Q: What surface does this nanobody cover on its target, a PadR N-terminal domain-containing transcription regulator from unclassified Theionarchaea?

Target: MDKISERMLITIYGLGIKEEKRPSVDRIPPHCSSSGLKAIFSDIPKTTFYRKLNKLEKDKYILIKKKKRLSRYYEIINGQKIVIPSKYSQSREVKLTEKGKEIVSGLLISEFLTNIDVYFGKKRKRILFIDAVEYIRTHYQVEIHTALFHLWHHIWKRNLPIDLRDLGERITKER

Starting nanobody: DVQLVESGGGLVQPGGSLRLSCAASESISRFINMAWYRQGPGEQRELVAVIFLNGLTYYADSVKGRFTISRDNAKNMVYLLMSNLRPEDTAVYYCNRFPRGPWGQGTQVTVSS

Predicted starting complex, target first:
């Protein structure tokens, strides 16, 4: 299994963790849909992304089902933030199968043992990925899926040391 | 620091079953995972099983199909149900976060006829 497909499976796991509160940061989708997943993998060509997604379904690592759900967004009206439901829309929801879960459990063990370069303010440190996740979650009181997504998103990009304080502050400002 | 107290160990015959319990002093819902480790006589501590949030599980190959990890976040409990026990499962068992401590005293499991 190639590296992009592995990242897709881990991301599907993270999106499948149901939490009542989620911040809106860097276009992380509120649920696991094929279009929401593509938005996370925006650097991957559309044809390549859907070819890999369809192969994961063909190989029975994931299940894709159509669902209708209420779309929501917000507007600023008279200086107030008002949540406006737009409509029911059809969504291609993506979930892990039991086969997919087995692969993801092994991948998570490997990812959690990965050392990453981070900043704590002005100091650069090399820490375990799971320690970065728990730092963000506990110090900024964000949900686990939010901490996982932001850190996986930055690790997936591979080119940027992550400033954990800056990331945590951005997440809390956008709640 | 979270304090973890393991219990439920004992002496059991080969093929028998035991259920280990782990009581936490703090809410385990704050942690992405909880794990069981074991250390046999003269051996290094090894990972046995991990349970993640939403119930995803991982097992070492040596115990896959025989052991079941579970967690009850409301009760701050982690469990390890061990079935079809073998003499090589003899060890002190520890509950903790993956991949590290702090370590408690553990609970002894001895599989002997």
């Amino acid at each position: 299994m190639d590296k992009i497909s592995e990242r897709m499976l881990i991301t599907i796991y993270g999106l499948g963790i149901k939490e009542e509160k989620r911040p809106s940061v860097d276009r992380i989708p509120p649920h696991c849909s094929s279009s929401g997943l593509k938005a996370i993998f925006s650097d991957i060509p559309k044809t390549t992304f859907y070819r890999k997604l369809n192969k994961l379904e063909k190989d029975k690592y994931i299940l894709i089902k159509k669902k209708k759900r209420l779309s929501r967004y917000y507007e600023i009206i008279n200086g107030q933030k008002i949540v406006i439901p737009s409509k029911y829309s059809q969504s291609r929801e993506v979930k892990l199968t039991e086969k997919g879960k087995e692969i993801v459990s092994g991948l998570l063990i490997s990812e959690f043992l990965t050392n990453i370069d981070v900043y704590f303010g002005k100091k650069r440190k090399r820490i375990l990925f799971i320690d970065a996740v728990e730092y963000i979650r506990t110090h900024y009181q964000v949900e686990i899926h939010t901490a996982l997504f932001h850190l996986w998103h930055h690790i997936w990009k591979r080119n940027l040391p992550i400033d954990l304080r800056d990331l945590g502050e951005r997440i809390t400002k956008e709640r | 620091d979270v304090q973890l107290v393991e219990s439920g160990g004992g002496l059991v015959q080969p093929g028998g079953s035991l259920r280990l319990s782990c009581a936490a002093s703090e809410s385990i819902s704050r942690f992405i995972n909880m794990a069981w480790y074991r250390q046999g006589p003269g051996e290094q501590r090894e990972l046995v099983a991990v349970i993640f949030l939403n119930g995803l599980t991982y097992y070492a190959d040596s115990v896959k199909g025989r052991f079941t990890i579970s967690r009850d976040n409301a009760k701050n409990m982690v469990y390890l149900l061990m079935s079809n026990l073998r003499p090589e499962d003899t060890a002190v068992y520890y509950c903790n976060r993956f991949p590290r401590g702090p370590w408690g005293q553990g609970t002894q499991v001895t599989v002997s006829s």

A: A mostly helical surface, with hydrophobic side chains alongside polar and charged ones. All structures and binding changes here are computed, not measured in the lab. Each candidate mutates the baseline, meaning the best nanobody so far.

Q: By your estimate, does p.Asn33Leu/p.Leu53Ile/p.Leu56Met/p.Phe98Tyr strengthen, weaken or preserve binding?

A: Strengthens it, by this estimate, making this the baseline. Leu33 rests against target Phe112 and Ile130, which asparagine only grazes, plausibly a better hydrophobic match. Tyr98 adds a hydrogen bond to the backbone of target Ile109. Ile53 gains target Arg137, while Met56 loses target Lys101. No single mutation can take the credit.

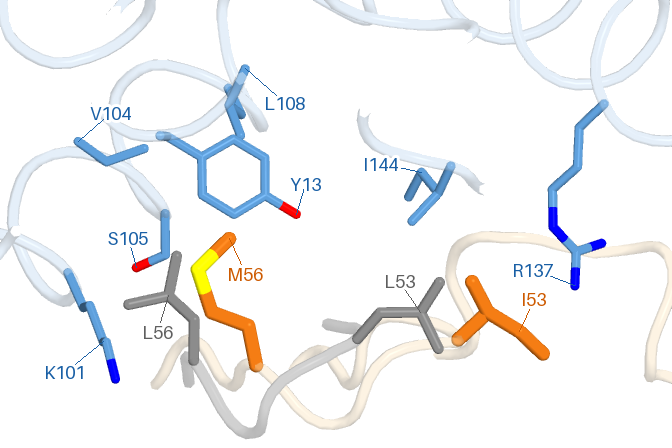
Mutations p.Leu56Met/p.Leu53Ile, old side chains gray and new orange, with target residues including Tyr13, Ser105, Arg137 and Ile144 in blue. Dashes in these pictures mark polar contacts in a single prediction; the text follows the consensus of the predictions, so the two can differ.

Q: If p.Val50Tyr/p.Tyr58Ile were the only difference from the baseline, would binding remain the same?

A: No, predicted binding would decrease sharply. Both positions still touch target Ile109, but Ile58 misses target Gly106, and binder Phe52 loses target Ser105 and Ile109. The bulkier Tyr50 may disturb its neighbors.

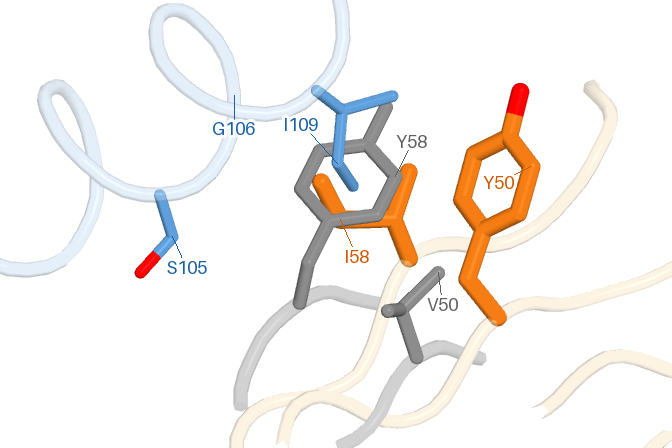
Mutations p.Val50Tyr/p.Tyr58Ile beside target Ser105, Gly106 and Ile109.

Q: Tell me whether p.Arg30Trp/p.Met56Tyr/p.Tyr58Thr/p.Arg97Asn gains or loses affinity.

A: It loses much of its predicted affinity and has no reliable placement. Neutral asparagine cannot reproduce binder Arg97's salt bridges to target Asp131 and Glu134, one possible cost among several.

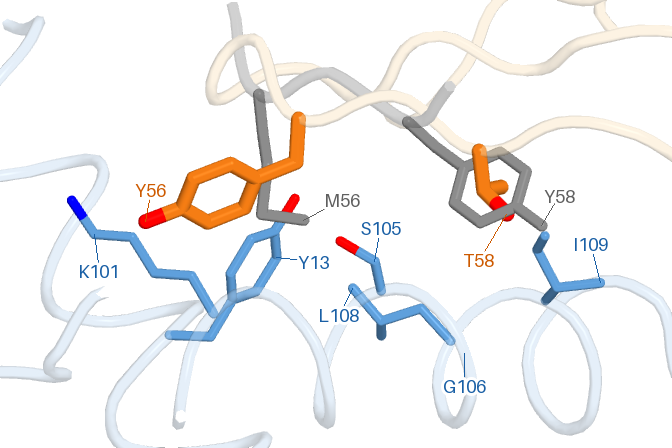
Mutations p.Met56Tyr/p.Tyr58Thr with target Tyr13, Ser105, Gly106 and Ile109.

Q: Assume p.Tyr98Met/p.Arg100Tyr were introduced. Is binding predicted to drop?

A: No, it's predicted to rise, and this becomes the baseline. Tyr100 replaces a salt bridge to target Asp131 with a hydrogen bond. Met98 still touches target Ile109, but loses the backbone bond there and the contact with target Leu113. Although binder Arg30 gains a backbone hydrogen bond to target Arg137, these trades don't clearly explain the improvement.

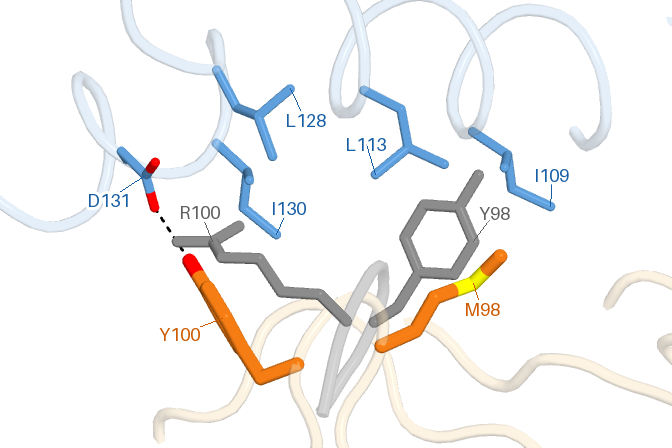
Mutations p.Tyr98Met/p.Arg100Tyr with target Ile109, Leu113, Leu128 and Asp131.

Q: What is your estimate for p.Tyr58Arg/p.Tyr100Trp: stronger, weaker or preserved binding?

A: Far weaker, by this estimate, and the pose is uncertain. Arg58 may bring an unwelcome charge near target Ile109, and Trp100 lacks tyrosine's hydroxyl for bonding to target Asp131.

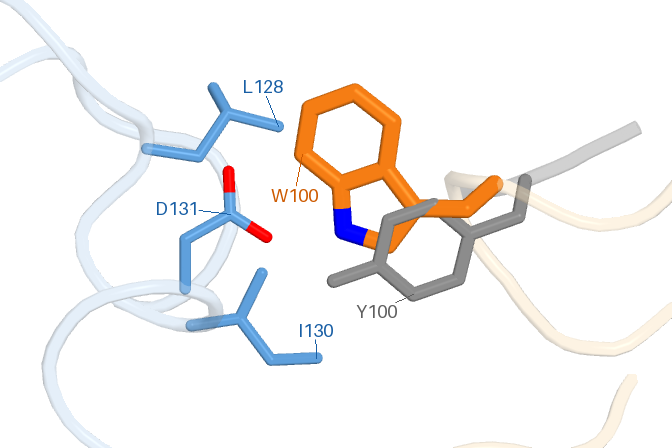
Mutation p.Tyr100Trp, overlaid on the baseline's pose, with target Leu128, Ile130 and Asp131.

Q: With only p.Tyr58Val/p.Tyr100Phe changed, would binding stay the same?

A: No, it is expected to fall steeply, with no dependable pose. Valine may be too short to cover target Ser105, Gly106 and Ile109, and phenylalanine's side chain cannot hydrogen-bond to target Asp131.

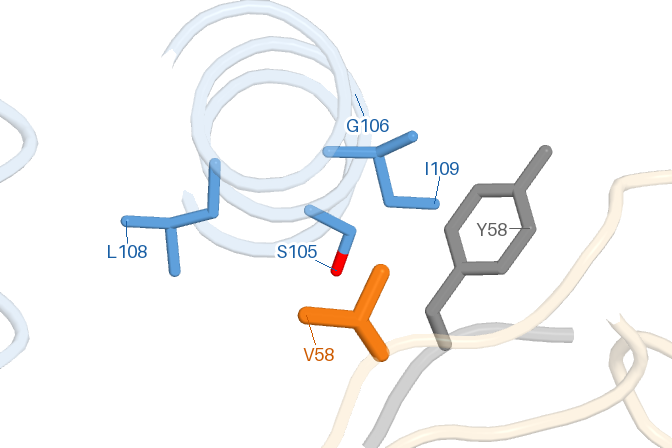
Mutation p.Tyr58Val with target Ser105, Gly106, Leu108 and Ile109.

Q: Does p.Ile53Gln/p.Asn54Glu/p.Met56Phe/p.Tyr100Trp gain or lose affinity?

A: It loses heavily in the prediction, and its contacts can't be trusted. Polar Gln53 may suit target Ile144 less than isoleucine does, and rigid Phe56 may not fit where flexible methionine meets target Tyr13, Ser105 and Leu108.

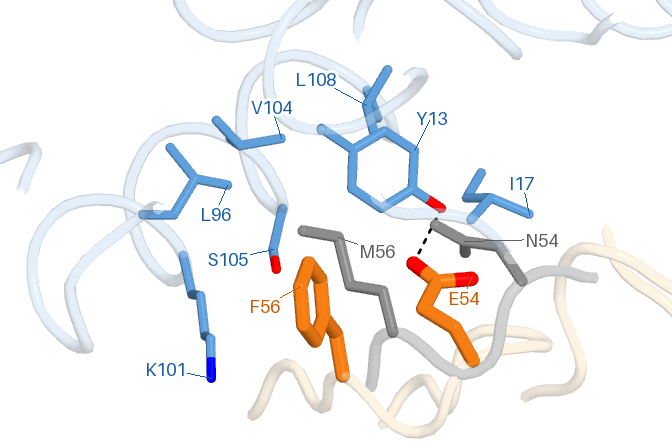
Mutations p.Asn54Glu/p.Met56Phe with target Tyr13, Ile17, Ser105 and Leu108.

Q: Suppose p.Ile53Leu/p.Tyr58Leu were introduced. Is binding predicted to drop?

A: Yes, predicted to drop a long way. Leu53 meets target Glu19 instead of Ile144, and Leu58 keeps target Ser105 and Ile109 but loses Gly106. Both replacements are hydrophobic, which suggests shape matters too.

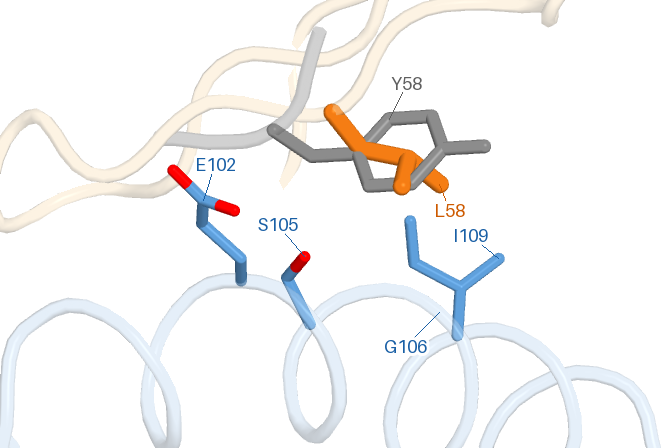
Mutation p.Tyr58Leu with target Glu102, Ser105, Gly106 and Ile109.

Q: Would you estimate that p.Phe52Leu/p.Tyr58Phe strengthens, weakens or preserves binding?

A: Weakens it, by this estimate. Leu52 loses target Ser105 and Phe112. Phe58 also loses target Ser105 but retains Gly106 and Ile109. Glycine leaves room for a flat ring against a helix, which may explain why this loss is milder than in the earlier candidates replacing binder Tyr58.

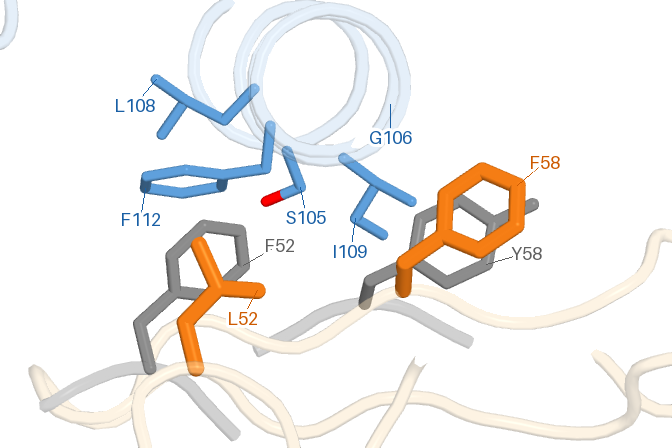
Mutations p.Phe52Leu/p.Tyr58Phe with target Ser105, Gly106, Ile109 and Phe112.

Q: If p.Ile32Val/p.Tyr58Leu were the only difference, would binding hold level?

A: No, modelled binding would decrease greatly, leaving no credible pose. Binder Ile32 nestles among target Phe112, Ile130, Val133, Glu134 and Ile144. Valine may underfill that space, but the ring at binder position 58 is gone too.

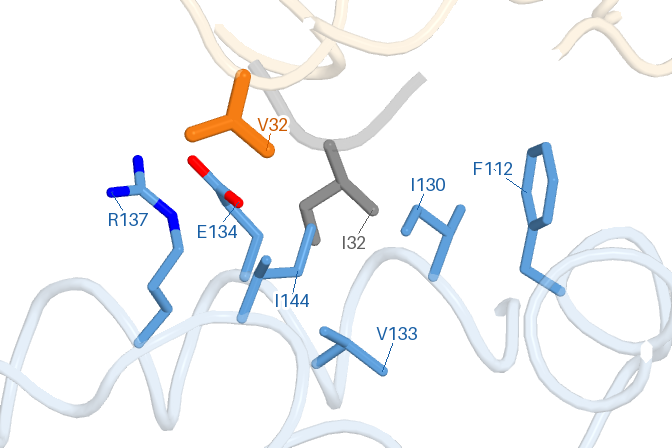
Mutation p.Ile32Val with target Phe112, Ile130, Val133 and Ile144.

Q: Tell me whether p.Val50Thr/p.Arg97Met gains or loses affinity.

A: It loses a great deal of predicted affinity, and its placement is unresolved. Threonine brings a hydroxyl where valine meets hydrophobic target Ile109. Binder Arg97 only brushes target Glu134 in this baseline, though its charge could still matter.

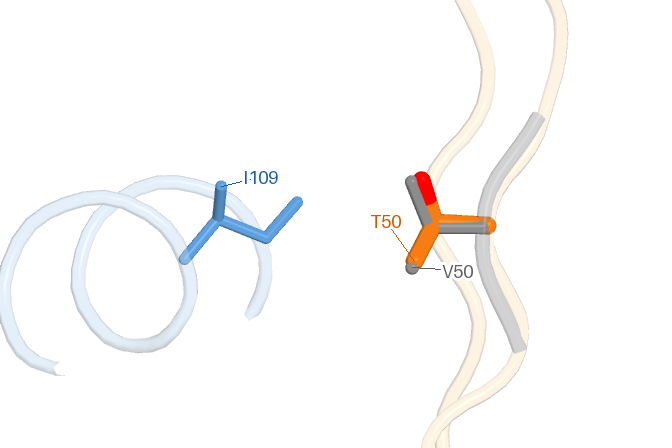
Mutation p.Val50Thr, overlaid on the baseline's pose, with target Ile109.

Q: Assume p.Asn54Leu/p.Thr57Ile/p.Arg97Ser/p.Tyr100Trp. Is binding predicted to drop?

A: Yes, predicted to drop severely. With no trustworthy pose the cause is unclear, but the hydrogen bonds from binder Asn54 to target Tyr13 and from binder Tyr100 to target Asp131 are possible casualties.

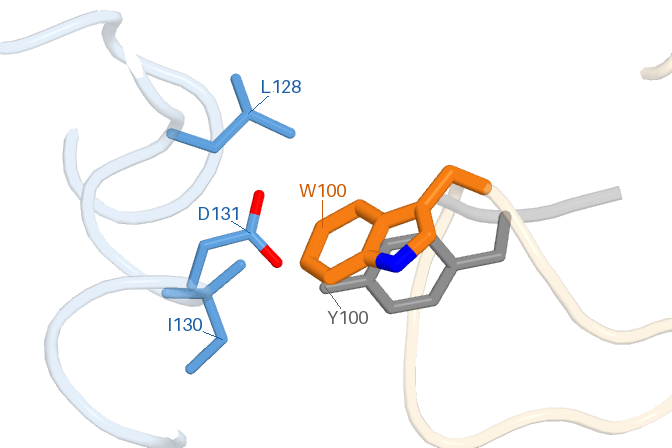
Mutation p.Tyr100Trp with target Leu128, Ile130 and Asp131.

Q: What is your best estimate of how p.Ile32Thr/p.Leu33Met/p.Phe52Glu/p.Tyr58Lys affects binding?

A: It weakens it greatly, by this estimate, and the nanobody sits differently. Thr32 and Met33 move onto target Ile109, Glu52 only skims target Leu113, and Lys58 forms a salt bridge with target Asp131. Swapping aromatic rings for charges probably makes the original hydrophobic fit unfavorable.

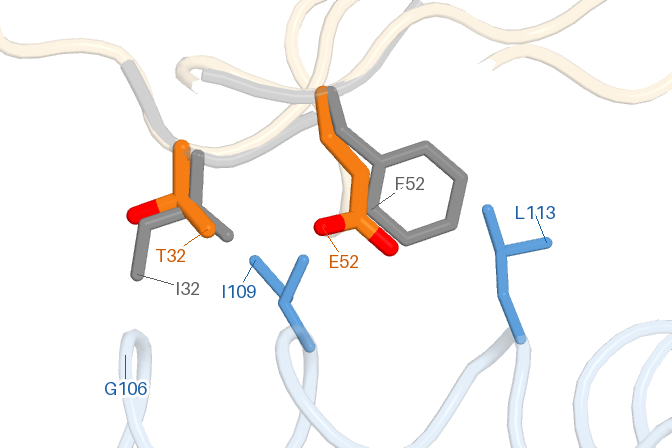
Mutations p.Ile32Thr/p.Phe52Glu, with the baseline overlaid on the candidate's pose, beside target Gly106, Ile109 and Leu113.

Q: If only p.Asn54Asp/p.Met98Tyr were changed, would binding remain the same?

A: No, predicted binding would increase, and this becomes the baseline. Asp54 keeps the hydrogen bond to target Tyr13, adds one to target His145 and touches target Ile144. A carboxylate plausibly suits those two hydrogen-bond donors. Tyr98 regains target Leu113 and the bond to target Ile109's backbone. Either mutation, or both, could be responsible.

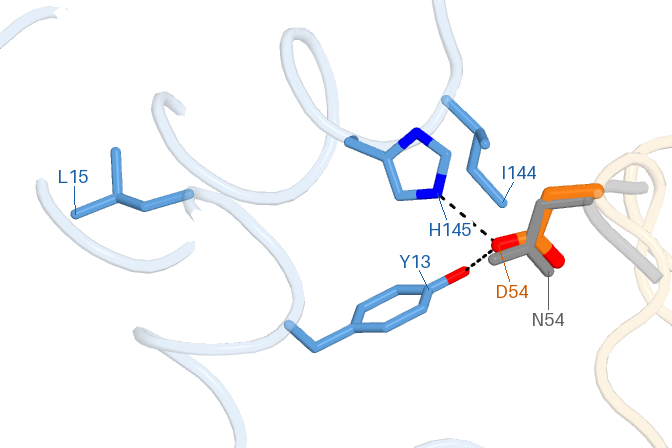
Mutation p.Asn54Asp with target Tyr13, Leu15, Ile144 and His145.

Q: Does p.Ser29Thr/p.Phe31Asn gain or lose affinity?

A: Neither; predicted affinity is about the same, so the baseline stays. Thr29 preserves the backbone hydrogen bond to target Arg137, and binder position 31 hardly reaches target Glu134 with either side chain.

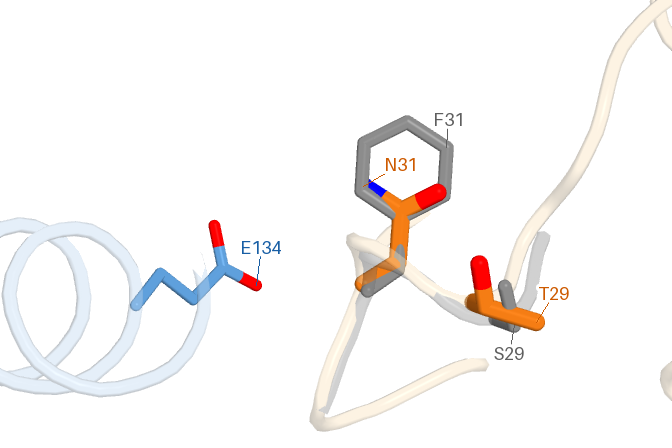
Mutations p.Ser29Thr/p.Phe31Asn with target Glu134.

Q: Which design comes out best?

A: The one carrying p.Asn33Leu/p.Leu53Ile/p.Asn54Asp/p.Leu56Met/p.Phe98Tyr/p.Arg100Tyr. It is predicted to bind far better than the start, with a confidently modelled interface.

Its sequence: DVQLVESGGGLVQPGGSLRLSCAASESISRFILMAWYRQGPGEQRELVAVIFIDGMTYYADSVKGRFTISRDNAKNMVYLLMSNLRPEDTAVYYCNRYPYGPWGQGTQVTVSS

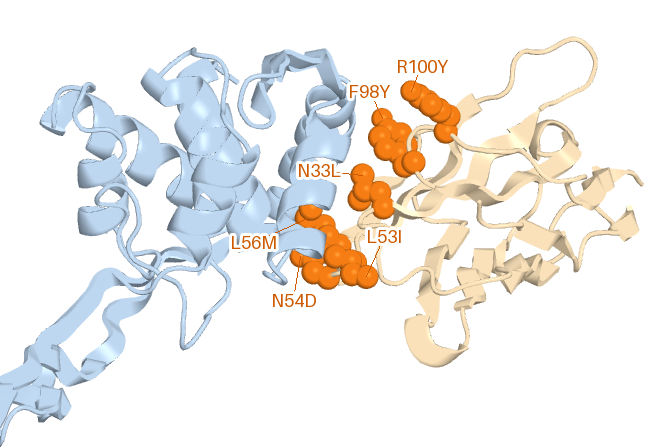
The whole final complex, target pale blue and binder pale orange, with side chains that differ from the start as orange spheres.

Q: So what does this target want from a binder?

A: The predictions favor a closely fitted hydrophobic center. Binder Ile32 and Leu33 cover target Phe112 and Ile130, and binder Ile53 meets target Ile144. Binder Val50 and the rings of Phe52, Tyr58 and Tyr98 surround target Ile109, with the flexible binder Met56 beside target Tyr13 and Ser105.

Around that center they favor matched polar groups: binder Asp54 bonding to target Tyr13 and His145, and binder Arg97 pairing with target Asp131 and Glu134. Binder Tyr100 ends up against target Leu128, so its earlier hydrogen bond may be dispensable.

They argue against putting polar or charged groups in the center, shrinking binder Ile32 or Phe52, or placing tryptophan at binder position 100. Every candidate replacing binder Val50, Tyr58 or Arg97 also fares worse. Since no mutation appears alone, each of these preferences remains an inference.